# Tuning a nanobody against a YlbF family regulator

A methionine sits among glutamines on a helix of this YlbF family regulator, offering a flexible, greasy side chain in polar company. Our starting nanobody lays its CDR2 loop against it, while CDR1 and CDR3 reach across the neighboring helical surface.

Target: MSALDKAFEMCIELGKIVAQTEEYKRFKESEYKLLHDEEARSLIENLQVLQMENQKKKLAGLEPTKEEEDKLKDMEKLALQNPLVKVSHYSNTKFHELMKTISSKIKEGITSCEK

Starting nanobody: EVQLVESGGGLVQAGDSLRLSCTASGRIPSGRSVAWFRQAPGKEREFVSVIAWGTRPTDYADSVRGRFSISADSAKNTVYLQMNSLKPEDTAVYYCAVLSPAAYFGRPSEDYVDHWGQGTQVTVSS

Every structure and outcome here is computed, and none has been confirmed by experiment. Residues are numbered sequentially along each chain, without an antibody scheme. Each round is made from, and compared with, the parent sequence, meaning the best design so far.

## Round 1: T55I

What happens when isoleucine replaces Thr55 in CDR2?

Prediction: T55I ranks far worse and is dropped. Thr55 rests against the target's Glu45 and Val49, whereas the variant cannot be placed with confidence. A small polar side chain may suit this partly charged spot better than a larger hydrocarbon.

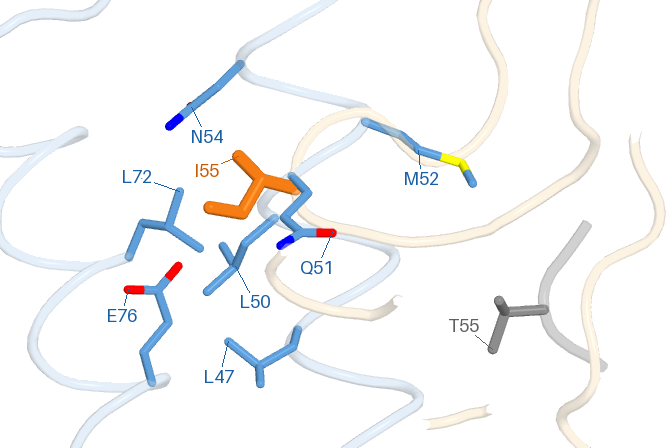
T55I overlaid on the earlier pose near target Leu47, Gln51 and Met52, with the old side chain gray, the new one orange and target residues blue. These views use one predicted model apiece and draw its polar contacts as dashes; a bond that most other predictions lack is treated as absent in the text.

## Round 2: R107T

How does threonine fare in place of CDR3's Arg107?

Prediction: With R107T, binding is far less likely by the model, so the parent sequence stays. Arg107 lies against target Gln55, and with threonine no reliable binding arrangement emerges. Length or positive charge may matter here.

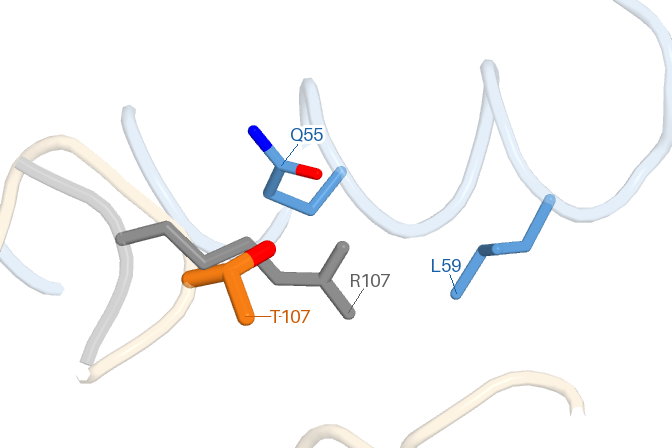
R107T overlaid on the earlier pose, beside target Gln55 and Leu59.

## Round 3: D59L

What if Asp59 in CDR2 becomes leucine?

Prediction: D59L ranks better and is carried forward. Aspartate touches target Gln55. Leucine keeps that contact and also reaches target Lys56, although binder Arg65 leaves the target's Leu59. The gain may come from leucine nestling against the hydrocarbon stems of glutamine and lysine.

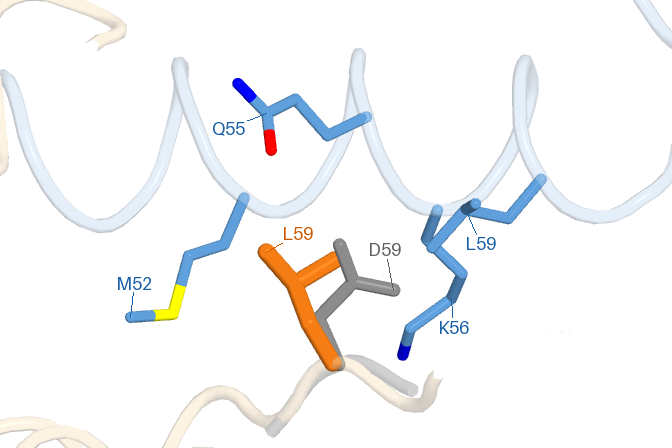
D59L with target Met52, Gln55, Lys56 and Leu59.

## Round 4: R32Y

What does tyrosine do in place of Arg32 in CDR1?

Prediction: Predicted affinity is far lower for R32Y, and arginine stays. Arg32 forms a salt bridge with target Glu31 and leans on Leu35, despite the nearby positive charge of target Lys28. The variant has no dependable pose, plausibly because neutral tyrosine cannot replace the charge pairing.

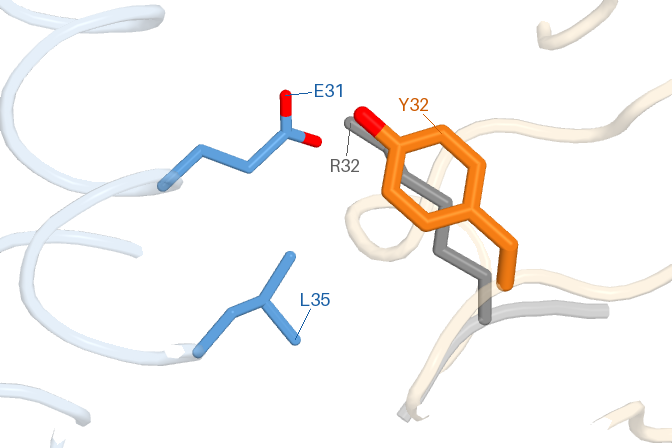
R32Y with target Glu31 and Leu35.

## Round 5: Y104N

How does the design respond when CDR3's Tyr104 becomes asparagine?

Prediction: Y104N has higher predicted affinity and joins the parent sequence. Tyrosine lies against target Ile44 and Gln48 and hydrogen-bonds to the latter. Asparagine keeps the Gln48 interactions, touches target Leu47, hydrogen-bonds to the backbone of Ile44 and uses its own backbone to bond with target Gln51. Binder Phe105 loses contact with Ile44.

A compact amide can both donate and accept hydrogen bonds, which may suit this glutamine-lined stretch better than a bulky ring.

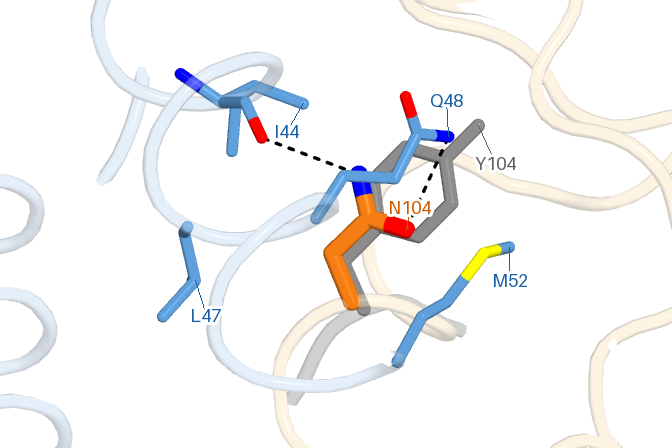
Y104N with target Ile44, Leu47, Gln48 and Met52.

## Round 6: T58W, L59D and R107K

What follows from putting tryptophan at binder position 58, aspartate back at 59 and lysine at 107?

Prediction: The combination ranks better, and all three substitutions are kept. Thr58 only grazes target Met52 and Lys56, while tryptophan settles against Gln51 and Met52. Position 59 gives up leucine's packing against target Gln55, Lys56 and Leu59, retaining just a brush with Gln55. Lys107 makes no lasting contact, where arginine met Gln55.

Elsewhere, binder Arg56 gains target Val49 and Met52, and binder Tyr60 gains Gln55. The binder's Ser30 and Ser33 lose hydrogen bonds, and its Val50 leaves Met52. A broad ring against methionine is an appealing explanation, but no single substitution can take the credit.

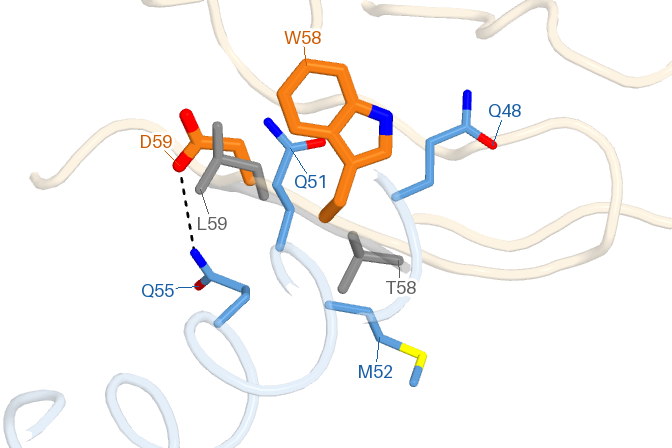
L59D and T58W, with the old binder overlaid on the new pose, near target Gln51, Met52 and Gln55.

## Round 7: W58H, D59A and D111E

What about histidine at 58 and alanine at 59 in CDR2, with glutamate at 111 in CDR3?

Prediction: This variant is far less likely to bind, by the model, and is set aside. Histidine merely skims target Met52, where tryptophan covered it and Gln51, and alanine loses aspartate's faint touch on Gln55. Binder Arg56, Tyr60 and Arg65 also lose contacts along this stretch.

Glu111 preserves aspartate's contacts with target His96 and adds a salt bridge to target Lys100. The thinner packing around CDR2 probably outweighs that, though the three effects cannot be separated.

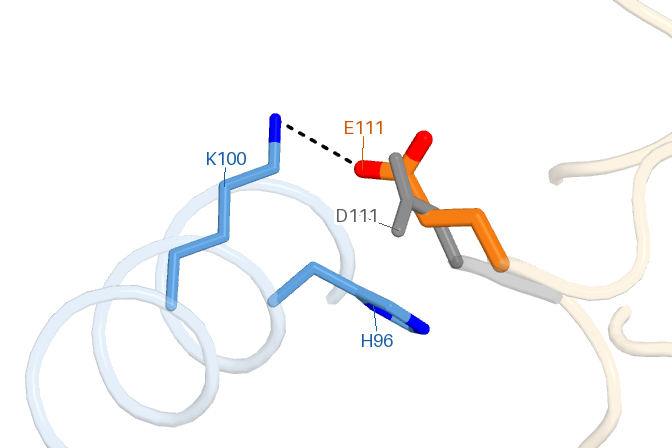
D111E with target His96 and Lys100.

## Round 8: S100Y

What happens when CDR3's Ser100 becomes tyrosine?

Prediction: S100Y ranks far worse, so serine remains. Serine hydrogen-bonds to target Glu31 and Asn92. Tyrosine instead presses against target Phe27 and Glu31, and binder Gly31 loses its backbone bond to target Gln48. That change in another loop suggests the ring's bulk shifts how the nanobody sits.

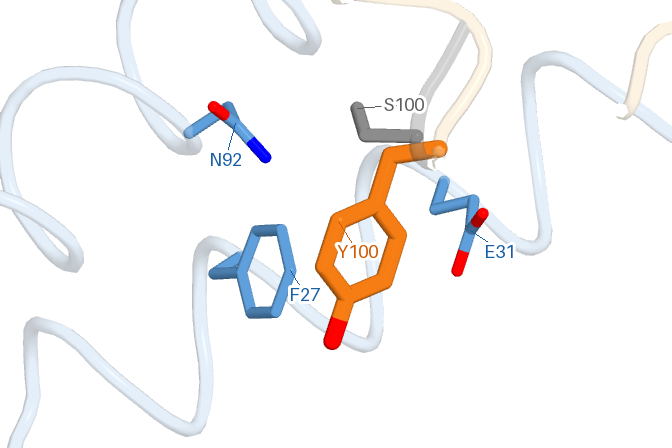
S100Y with target Phe27, Glu31 and Asn92.

## Round 9: P57Q

How does glutamine compare with Pro57 in CDR2?

Prediction: P57Q lowers predicted affinity and is not kept. Proline only brushes target Met52 and Gln55, while glutamine makes fuller contact with Gln48 and Met52. Binder Thr55 and Trp58 gain contacts too, but binder Arg56 leaves Val49 and Met52, and the backbone bond from Gly31 to target Gln48 disappears. Proline's value may lie in holding the loop's shape.

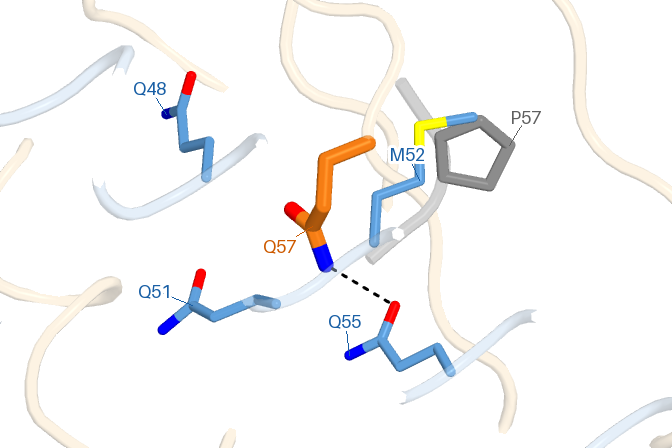
P57Q with target Gln48, Gln51, Met52 and Gln55.

## Round 10: R56G

What if glycine replaces Arg56 in CDR2?

Prediction: By the model, R56G is more likely to bind, and it enters the parent sequence. Arginine lies across target Val49 and Met52, whereas glycine hardly reaches Met52. Its neighbor Thr55, however, now fits against target Gln48, Val49 and Met52. Removing the long side chain, or freeing the backbone, may let threonine move in.

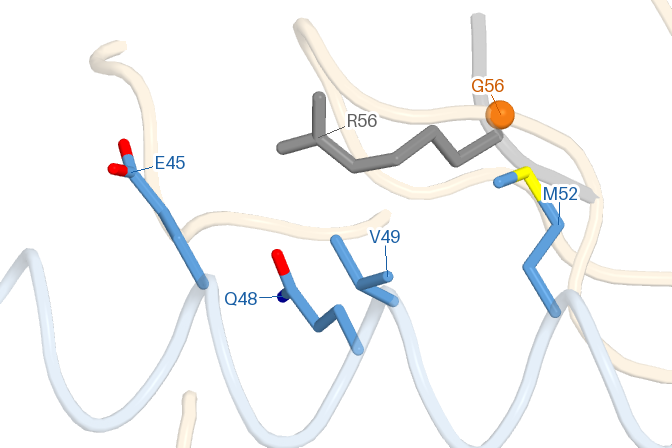
R56G with target Glu45, Gln48, Val49 and Met52.

## Round 11: G31S, G56I and P101L

What comes of changing all three loops, with serine at 31, isoleucine at 56 and leucine at 101?

Prediction: Computed affinity is far lower, and the parent sequence is unchanged. Beforehand, Gly31 bonds through its backbone to target Gln48, Gly56 grazes target Met52, and Pro101 sits against target Glu31, Leu34, Leu35 and Ile44. The variant yields no trustworthy pose. Replacing glycines and a proline could reshape the loops, but the cause cannot be pinned to one position.

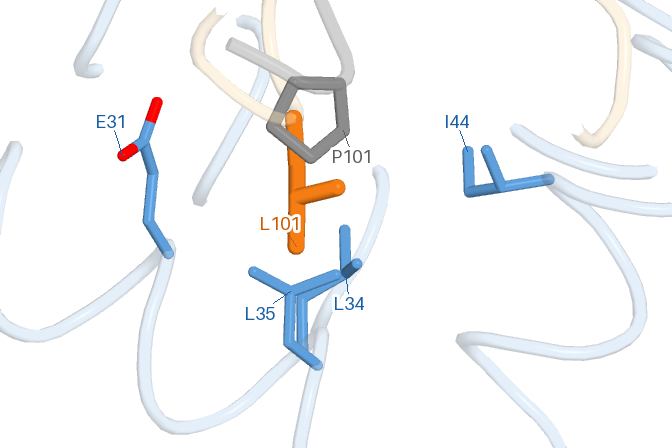
P101L overlaid on the earlier pose, with target Glu31, Leu34, Leu35 and Ile44.

## Round 12: F105Y

What does adding a hydroxyl to CDR3's Phe105 do?

Prediction: F105Y ranks far worse and is discarded. Phenylalanine occupies a largely hydrophobic pocket formed by target Ile44, Leu47, Glu76, Ala79, Leu80, Val85 and His89. With tyrosine, the nanobody's placement becomes uncertain. The pocket may lack room for the hydroxyl, or a well-placed partner to repay the cost of burying it.

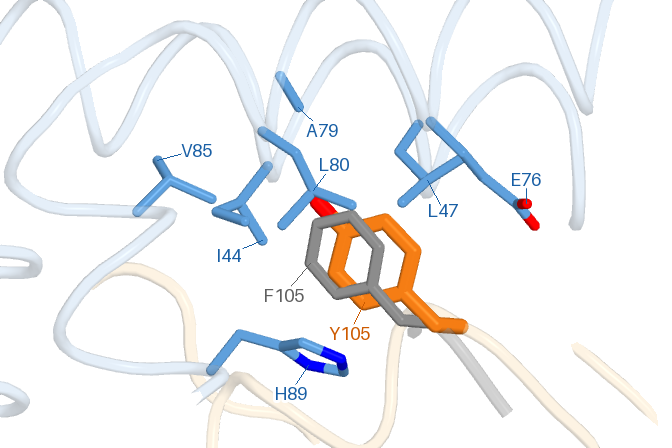
F105Y overlaid on the earlier pose, among target Ile44, Leu47, Leu80, Val85 and His89.

## Round 13: D114S

How does serine fare in place of Asp114 in CDR3?

Prediction: Predicted affinity is higher with D114S, which is carried forward. Aspartate touches target Phe27 but holds its negative charge near target Glu31. Serine keeps the Phe27 contact and hydrogen-bonds to both Glu31 and target Lys28, so a likely repulsion gives way to attraction.

The loop's other contacts adjust. Binder Ser100 trades its hydrogen bonds for contact with Phe27 and Pro101 leaves Glu31, while Ala102 gains target His89 and the Asp111 backbone bonds to target Asn92.

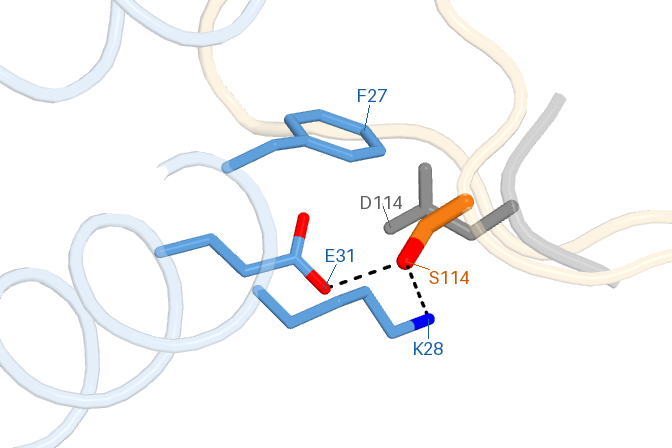
D114S with target Phe27, Lys28 and Glu31.

## Round 14: S33T, P101L and S114K

What is the effect of threonine at 33 in CDR1, together with leucine at 101 and lysine at 114 in CDR3?

Prediction: The trio ranks worse and is left behind. Thr33 hydrogen-bonds to target Gln48, which serine scarcely reached. Leu101 retains proline's contacts with target Leu34, Leu35 and Ile44 and adds Glu31. Lys114 stays against target Phe27 and Lys28 and forms a salt bridge with Glu31.

Meanwhile, binder Ala102 loses target His89, and binder Asp111 loses its bond to Asn92 and its salt bridge to target Lys100. The local gains may come at the expense of the rest of CDR3, though no substitution is tested alone.

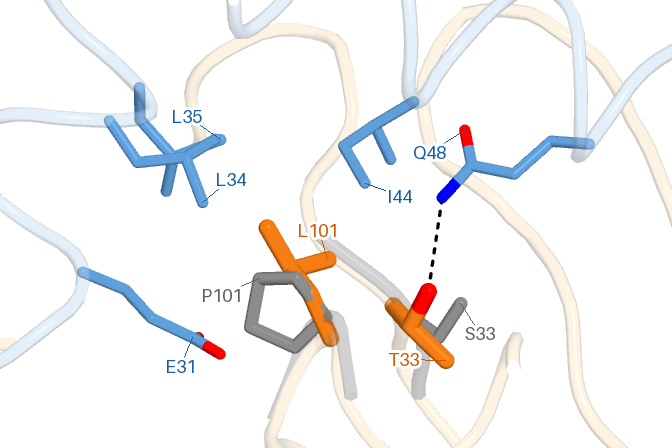
P101L and S33T with target Glu31, Leu34, Leu35, Ile44 and Gln48.

## Round 15: D111K

What happens when CDR3's Asp111 becomes lysine?

Prediction: The model finds D111K far less likely to bind, and aspartate stays. Asp111 rests on target His96, makes backbone hydrogen bonds to it and Asn92, and pairs with target Lys100. No convincing pose is found with lysine, which would presumably put two positive charges side by side.

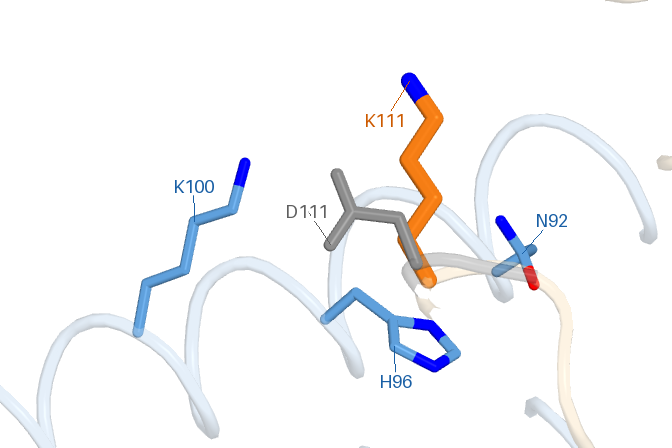
D111K overlaid on the earlier pose, with target Asn92, His96 and Lys100.

## Round 16: G31H, W58Q and S100I

How does the binder fare with histidine at 31, glutamine at 58 and isoleucine at 100?

Prediction: Modelled affinity is far lower, so none is adopted. In the parent sequence, Gly31 bonds to target Gln48, Trp58 covers target Gln51 and Met52, and Ser100 touches target Phe27. The variant cannot be positioned reliably, so its contacts offer no explanation. Crowding at the two small residues and loss of the ring are both possible causes.

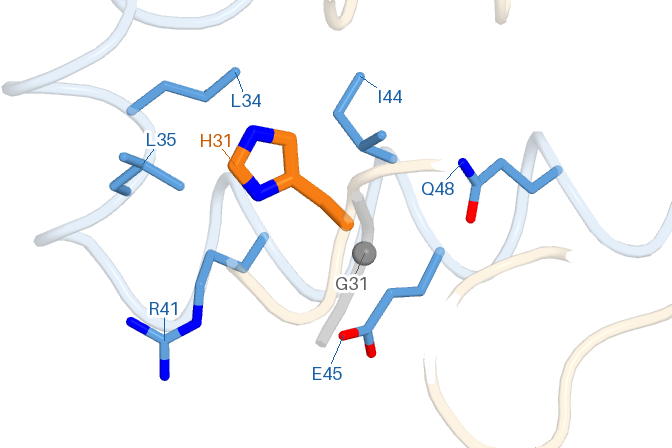
G31H with target Leu35, Arg41, Ile44, Glu45 and Gln48.

## The resulting design

The best design is the one from round 13, carrying R56G, T58W, Y104N, R107K and D114S. It ranks far better than the starting nanobody, and its interface is predicted with confidence.

Final nanobody: EVQLVESGGGLVQAGDSLRLSCTASGRIPSGRSVAWFRQAPGKEREFVSVIAWGTGPWDYADSVRGRFSISADSAKNTVYLQMNSLKPEDTAVYYCAVLSPAANFGKPSEDYVSHWGQGTQVTVSS

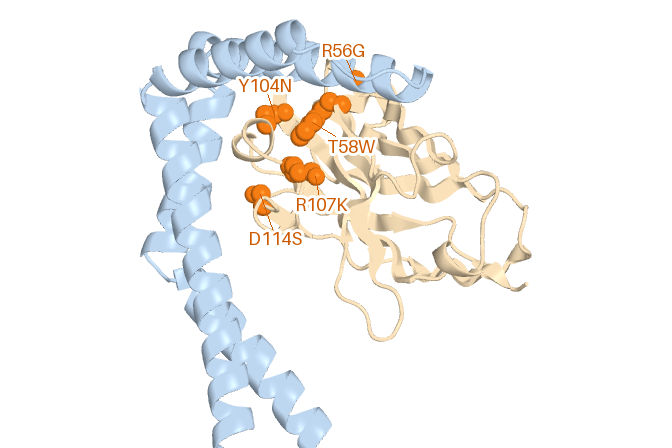
The whole final complex, with the target pale blue, the binder pale orange and side chains that differ from the start as orange spheres.

## What this target wants from a binder

In CDR3, the predictions favor phenylalanine at 105 for the hydrophobic pocket and a compact amide at 104 for target Gln48 and Gln51. They also favor matched charges: binder Arg32 opposite target Glu31, an acid at 111 opposite target Lys100, and a small neutral hydrogen-bonding residue at 114 beside target Lys28 and Glu31.

Around target Met52, the preferred CDR2 has threonine at 55, glycine at 56 and proline at 57. Tryptophan at 58 also appears suitable, although it is only tested alongside other substitutions. The same caution applies to keeping the binder's Gly31 and Pro101. At 107, a long, positive side chain looks safest.

The predictions argue against a hydroxyl on binder Phe105, a bulky ring at 100, isoleucine at 55 and a positive charge at 111. They also caution against judging a substitution by its own new contacts, since these can come with losses elsewhere in the loops.